The target is a phosphopantetheine binding protein from Actinomycetes, with the sequence: MWDEQFEELLRRYLPFLSPEDPIEGDTRLRDFGLDSLGMVELLAQLEAAYDVRFVDDALTLETFETPDVLWKTLQSFK

The starting binder is a nanobody of 121 residues: QVQLVESGGALVQPGGSLRLSCAASGFTFGFGIMRWYRQAPGKEREWVAGILLSRNEISYEDSVKGRFTISRDDARNTVYLQMNSLKPEDTAVYYCAKSTIDEDLNFETYWGQGTQVTVSS

The site is largely helical. The nanobody's first binding loop, CDR1, lies against target residues Leu37, Val40, Leu43 and Ala44. CDR2 meets the target's polar Glu41 and Gln45, while CDR3 covers a mostly hydrophobic surface that includes target Met39, Leu59, Leu61 and Phe64. From the framework, Arg35 pairs with target Glu47 and Trp47 rests on target Arg53. Numbering is sequential along each chain and follows no antibody scheme.

All structures and outcomes here are model predictions, and none comes from an experiment. Each mutant is made from, and compared with, the running best, initially the starting design.

The first mutant has isoleucine in place of Arg55 in CDR2, and predicted binding is weaker. The arginine lies against target Glu41, where a positive charge is a natural partner. Losing that charge may be the cause, but the mutant cannot be positioned reliably, so its contacts are unknown.

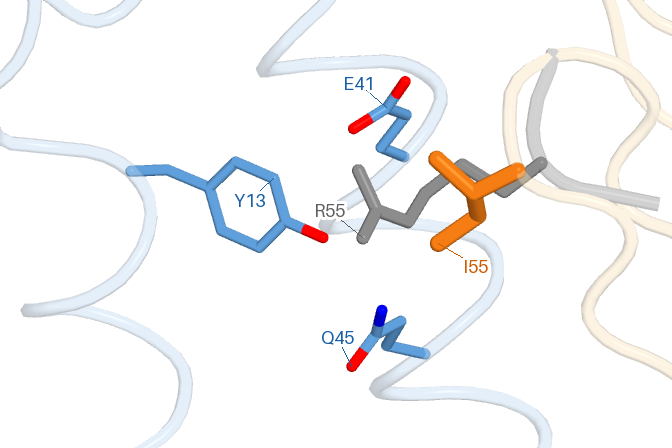
Isoleucine (orange) in place of Arg55 (gray), with target Tyr13, Glu41 and Gln45 (blue). Each close-up shows one of several predicted models, with close polar atoms joined by dashes; the text goes by what most predictions agree on, which may be fewer bonds.

With leucine in place of Phe107 in CDR3, the modelled interface deteriorates sharply. The phenylalanine ring sits on target Leu59, Thr60 and Phe64. No dependable structure emerges for the mutant, but leucine, although hydrophobic, probably covers too little of this patch.

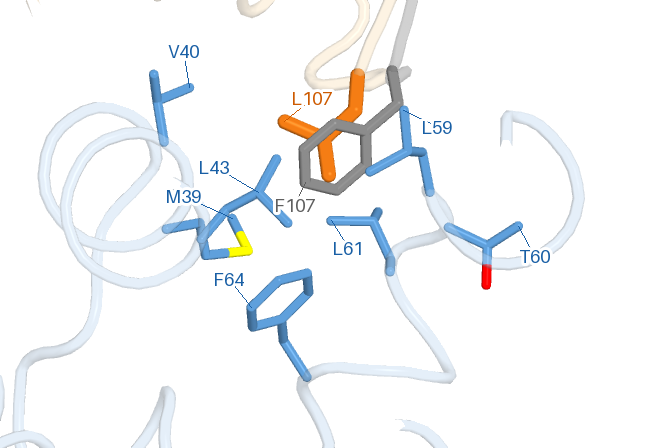
Leucine in place of Phe107, with target residues including Leu59, Thr60 and Phe64.

Methionine in place of Leu52 in CDR2 scores below the running best. The leucine rests against target Glu41 and Ala44. Where methionine would lie is uncertain; its longer, more flexible chain may fit the helix surface less neatly.

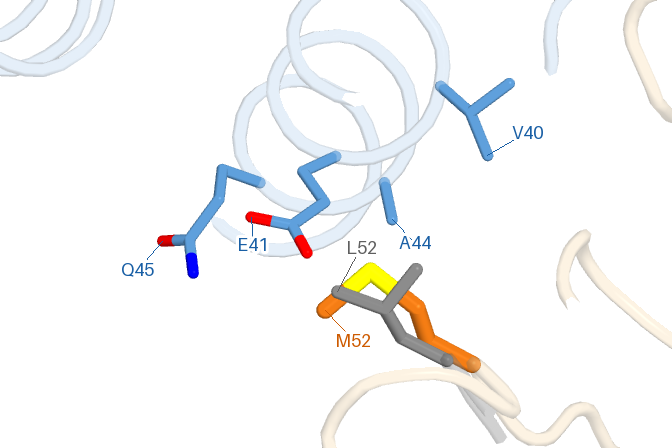
Methionine in place of Leu52, with target Val40, Glu41, Ala44 and Gln45.

In CDR1, methionine in place of Ile33 gives much weaker predicted binding. The isoleucine occupies a nonpolar patch formed by target Val40, Leu43 and Ala44. The mutant has no reliable binding geometry, but since both side chains are hydrophobic, the result suggests that shape matters here.

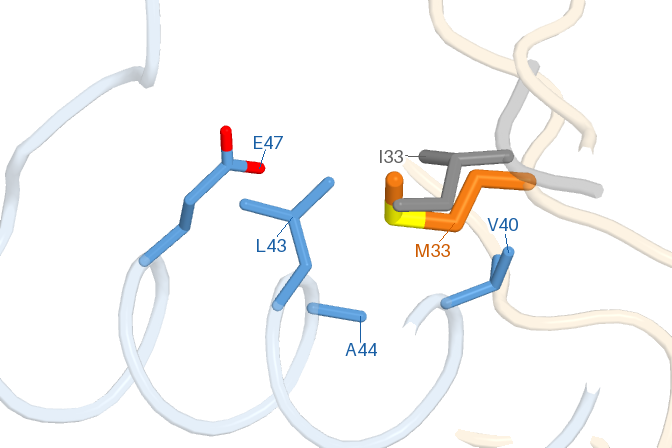
Methionine in place of Ile33, with target Val40, Leu43, Ala44 and Glu47.

Next door, isoleucine in place of Gly32 scores far below the running best. The glycine only grazes target Val40, and the mutant's placement is unresolved. Glycine takes little room and allows unusual backbone angles, so a side chain here may crowd or distort the loop.

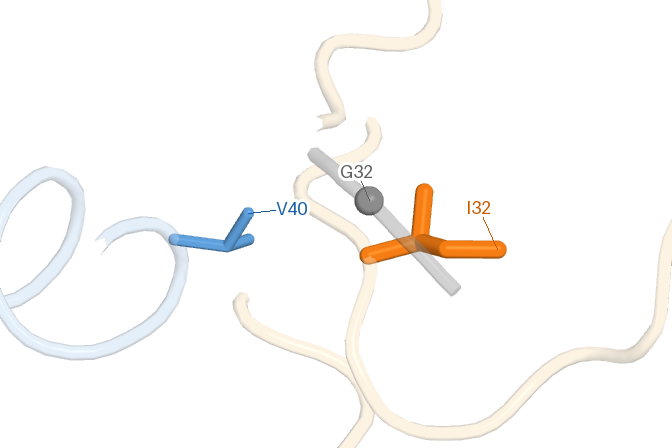
Isoleucine in place of Gly32, with target Val40.

A mutant with tyrosine in place of Ile101 in CDR3 is predicted to bind much more weakly. The isoleucine nestles against target Ser36, Met39 and Val40. A long aromatic ring with a polar tip plausibly fits that space poorly, though there is no trustworthy complex to confirm it.

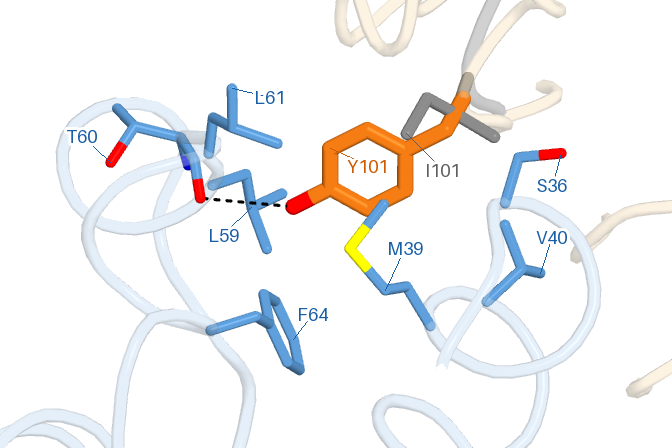
Tyrosine in place of Ile101, with target residues including Ser36, Met39 and Val40.

The next mutant combines leucine in place of Ile33, histidine in place of Arg35 and alanine in place of Ile101. The modelled interface deteriorates. Both isoleucines touch target Val40, and the arginine forms a salt bridge with target Glu47 that a shorter, mostly neutral histidine is unlikely to keep. The new contacts are undetermined, and the loss cannot be assigned to any one substitution.

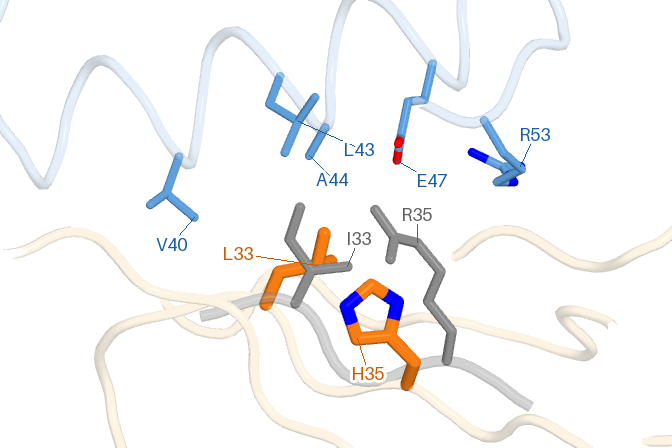
Leucine in place of Ile33 and histidine in place of Arg35, with target Val40, Leu43, Ala44, Glu47 and Arg53.

Predicted binding is weaker with leucine in place of Ile101. The two side chains are the same size and differ in where they branch. The mutant's orientation is in doubt, but isoleucine's branch near the backbone may better match target Ser36, Met39 and Val40.

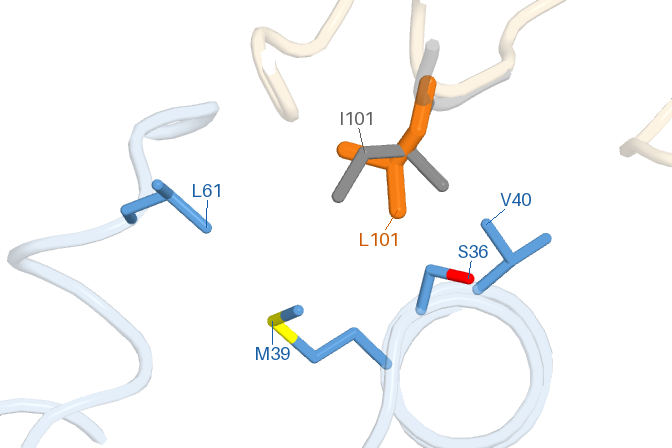
Leucine in place of Ile101, with target Ser36, Met39, Val40 and Leu61.

Tryptophan in place of Phe31 in CDR1 scores below the running best. The phenylalanine covers target Leu37 and Val40, both good partners for a nonpolar ring. The larger ring may be harder to accommodate, although its position cannot be established.

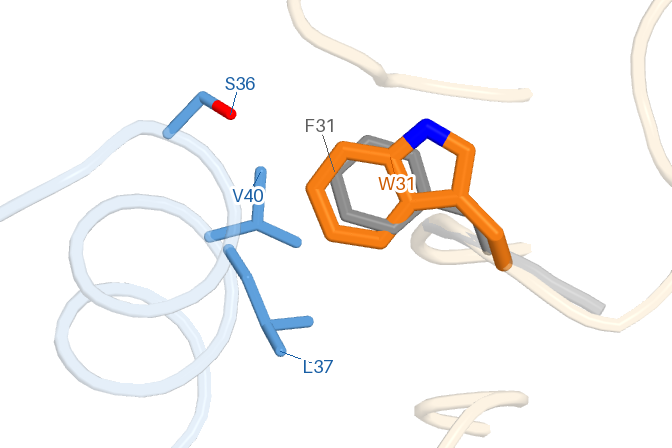
Tryptophan in place of Phe31, with target Ser36, Leu37 and Val40.

With histidine in place of Leu52, the modelled interface deteriorates greatly. No credible arrangement is found for the mutant, whose polar ring is probably a poor match for the methyl group of target Ala44. Together with the methionine result, this points to a preference for a compact, branched hydrocarbon.

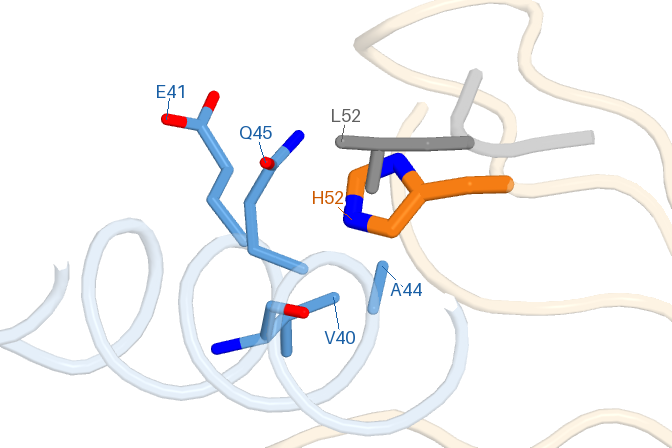
Histidine in place of Leu52, with target Val40, Glu41, Ala44 and Gln45.

Another mutant carries glutamine in place of Phe31, leucine in place of Gly32 and tryptophan in place of Ile101. It is predicted to bind far more weakly. The original residues gather around target Val40, and their replacements cannot be located with confidence. Added polarity at 31 or added bulk at 32 and 101 could each contribute.

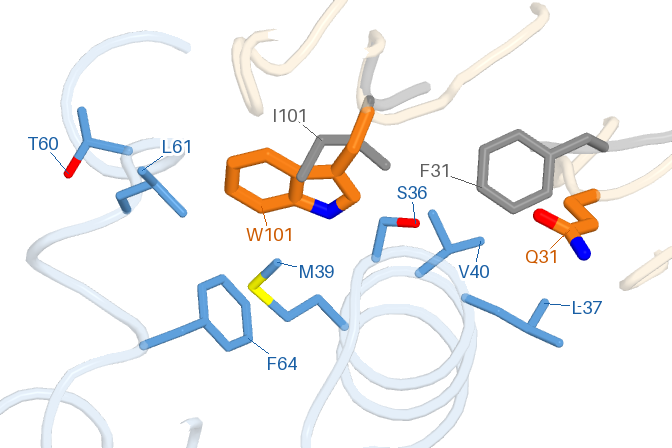
Tryptophan in place of Ile101 and glutamine in place of Phe31, with target residues including Ser36, Leu37, Met39 and Val40.

Tyrosine in place of Arg55 makes predicted binding much weaker. Like isoleucine, tyrosine removes the positive charge beside target Glu41, which may account for both losses. Without a reliable complex for either, it is unclear why tyrosine costs more.

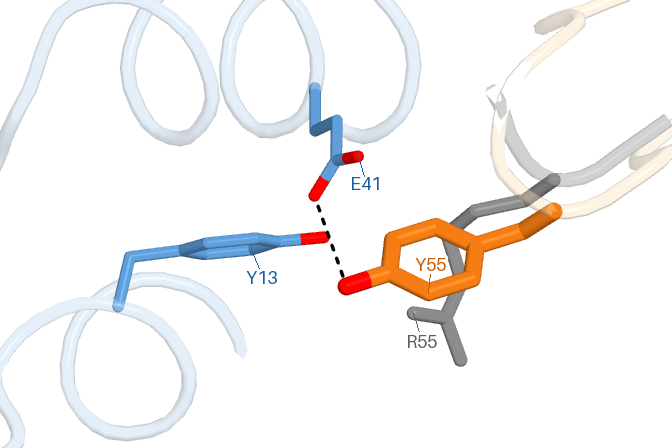
Tyrosine in place of Arg55, with target Tyr13 and Glu41.

With tryptophan in place of Phe107, the modelled interface improves. The double ring keeps the contacts with target Leu59, Thr60 and Phe64 and also reaches target Met39, Val40 and Leu43. Elsewhere, binder Leu52 gains contact with target Val40, and binder Thr109 with target Asp56. The rising order of leucine, phenylalanine and tryptophan suggests that this hydrophobic patch rewards a broad side chain. This mutant becomes the running best.

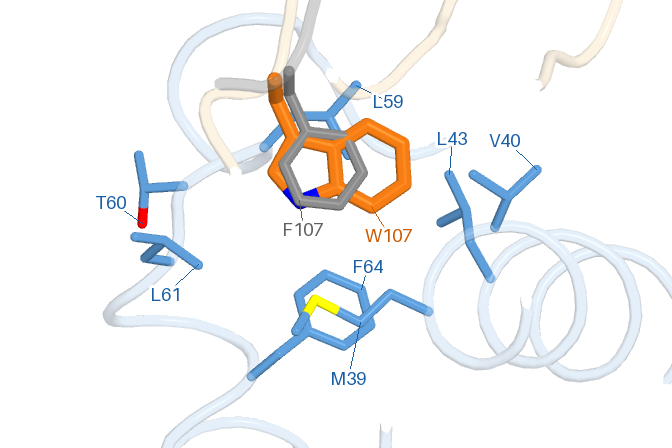
Tryptophan in place of Phe107, with target residues including Met39, Leu43, Leu59 and Phe64.

Glutamate in place of Gly32 scores far below the new running best. It brings both bulk and charge to a position that skims nonpolar target Val40, and its own contacts are uncertain. Since uncharged isoleucine is also costly, the likelier common cause is the loss of glycine's small size or flexibility.

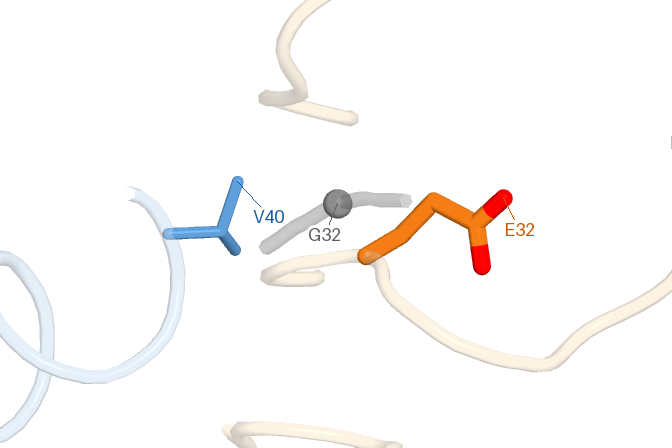
Glutamate in place of Gly32, with target Val40.

A mutant with isoleucine in place of Ser99 in CDR3 is predicted to bind much more tightly. The serine just brushes target Leu59, while the isoleucine lightly touches both target Leu43 and Leu59. Binder Arg35 also comes to rest on target Arg53. A nonpolar side chain plausibly suits these leucines better than a hydroxyl, but such light contacts do not fully explain so large a gain. Ile99 joins Trp107 in the running best.

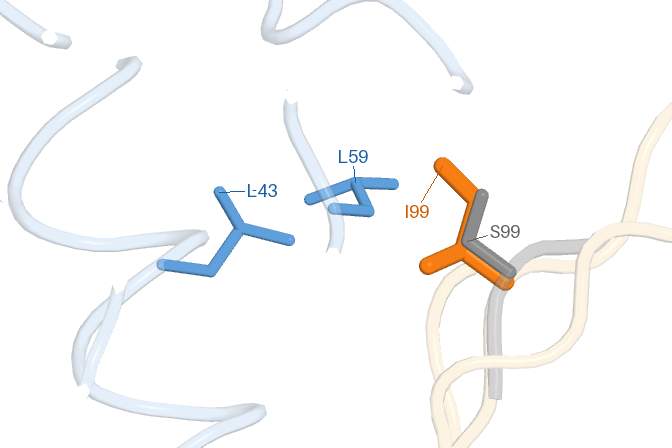
Isoleucine in place of Ser99, with target Leu43 and Leu59.

Serine in place of Gly30 in CDR1 leaves predicted binding essentially unchanged. Neither residue makes lasting contact with the target, which is consistent with the neutral result. The running best keeps its glycine.

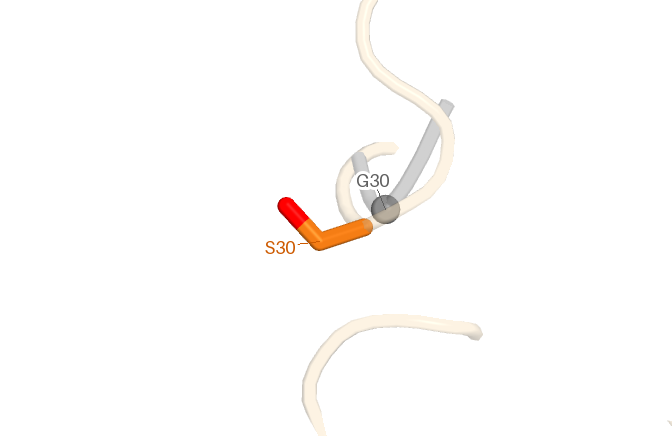
Serine in place of Gly30, with no target residue near enough to show.

The next mutant has proline in place of Ile58 in CDR2, along with glycine in place of Asp104 and arginine in place of Glu108 in CDR3. Predicted binding is stronger. None of these positions touches the target consistently, before or after, so contacts offer no explanation. Altered loop shape or less negative charge near an acidic target might help, but the individual effects cannot be separated. All three substitutions are carried forward.

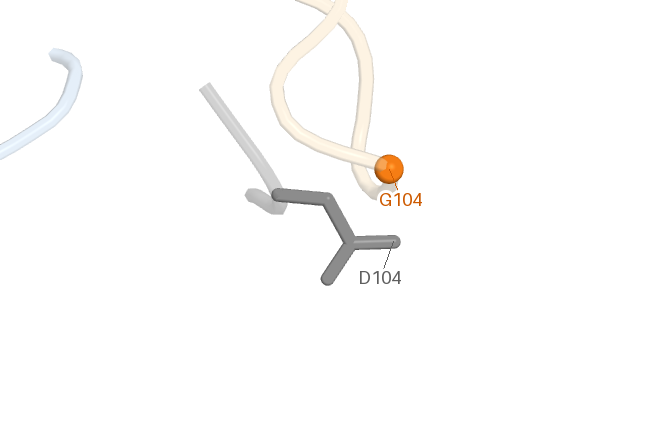
Glycine in place of Asp104, with no target residue near enough to show.

With arginine in place of Ser54, tryptophan in place of Arg55 and leucine in place of Ile101, the modelled interface deteriorates severely. In the running best, target Glu41 takes a hydrogen bond from Ser54 and, by this stage, a salt bridge from Arg55. In the mutant the roles reverse: Arg54 supplies the salt bridge and touches target Leu37, while Trp55 supplies the hydrogen bond. Leu101 keeps the isoleucine's partners, but binder Leu52 loses target Val40.

Similar contacts can thus accompany a very different outcome. Leu101 is unfavorable alone in the starting design and may contribute here, though its share is unknown.

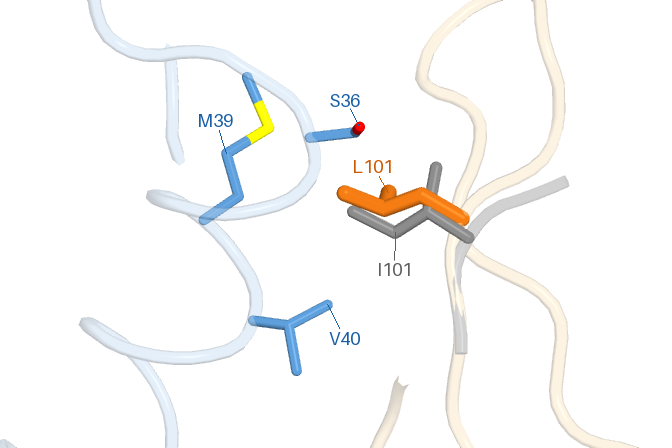
Leucine in place of Ile101, with target Ser36, Met39 and Val40.

Histidine in place of Ile101 scores far below the running best. It still meets target Ser36 and Met39 and adds a hydrogen bond to that serine, but it loses target Val40. The polar bond apparently does not repay the loss of isoleucine's close hydrophobic fit.

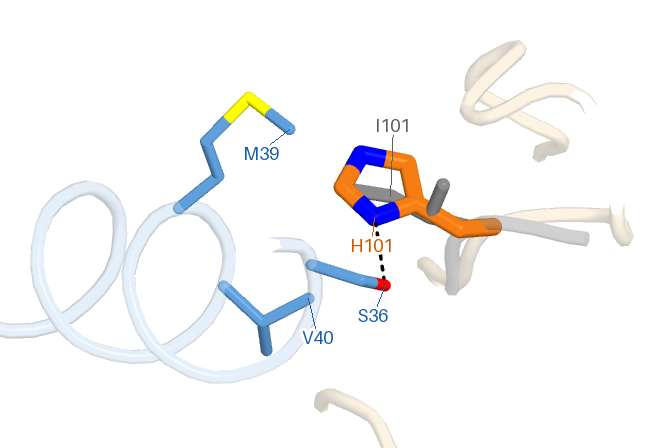
Histidine in place of Ile101, with target Ser36, Met39 and Val40.

The best design overall carries Pro58, Ile99, Gly104, Trp107 and Arg108. It scores far above the starting design, and its interface is modelled with confidence. In this complex Ile99 sits against target Leu59, and Thr109 forms a hydrogen bond with target Asp56.

Its sequence is: QVQLVESGGALVQPGGSLRLSCAASGFTFGFGIMRWYRQAPGKEREWVAGILLSRNEPSYEDSVKGRFTISRDDARNTVYLQMNSLKPEDTAVYYCAKITIDEGLNWRTYWGQGTQVTVSS

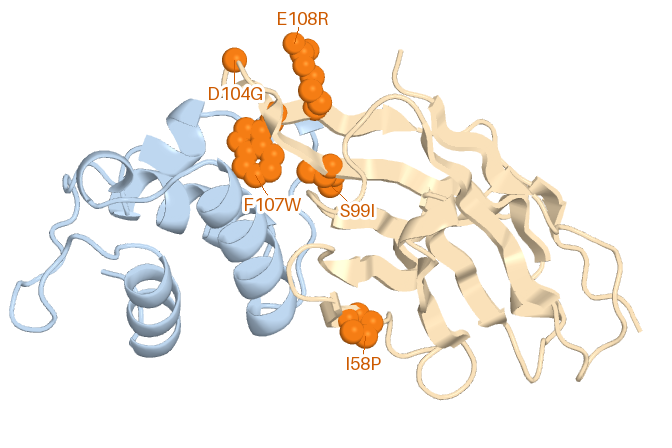
The final complex, with the target in pale blue, the binder in pale orange and the side chains that differ from the start as orange spheres.

Against this target, the predictions favor a closely fitted hydrophobic center. Binder position 107 does best with a large aromatic side chain, tryptophan, spanning from target Met39 and Leu43 to Leu59 and Phe64, and position 99 prefers isoleucine to serine. Around target Val40, the favored binder residues are Phe31, Ile33, Leu52 and Ile101, with glycine at 32.

The favored design also keeps polar partners around that center: Ser54 and a positively charged Arg55 for target Glu41, Arg35 for target Glu47, Glu57 for target Gln45 and Thr109 for target Asp56. Of these, only Arg55 is tested on its own. Pro58, Gly104 and Arg108 are favored as a group, without steady target contact.

The predictions argue against a bulky or charged residue at 32, a smaller side chain at 107, a polar ring at 52 or 101, and loss of the charge at 55. Even the conservative hydrophobic exchanges tried at 31, 33, 52 and 101 weaken predicted binding, so these positions appear to need a matching shape as well as nonpolar chemistry.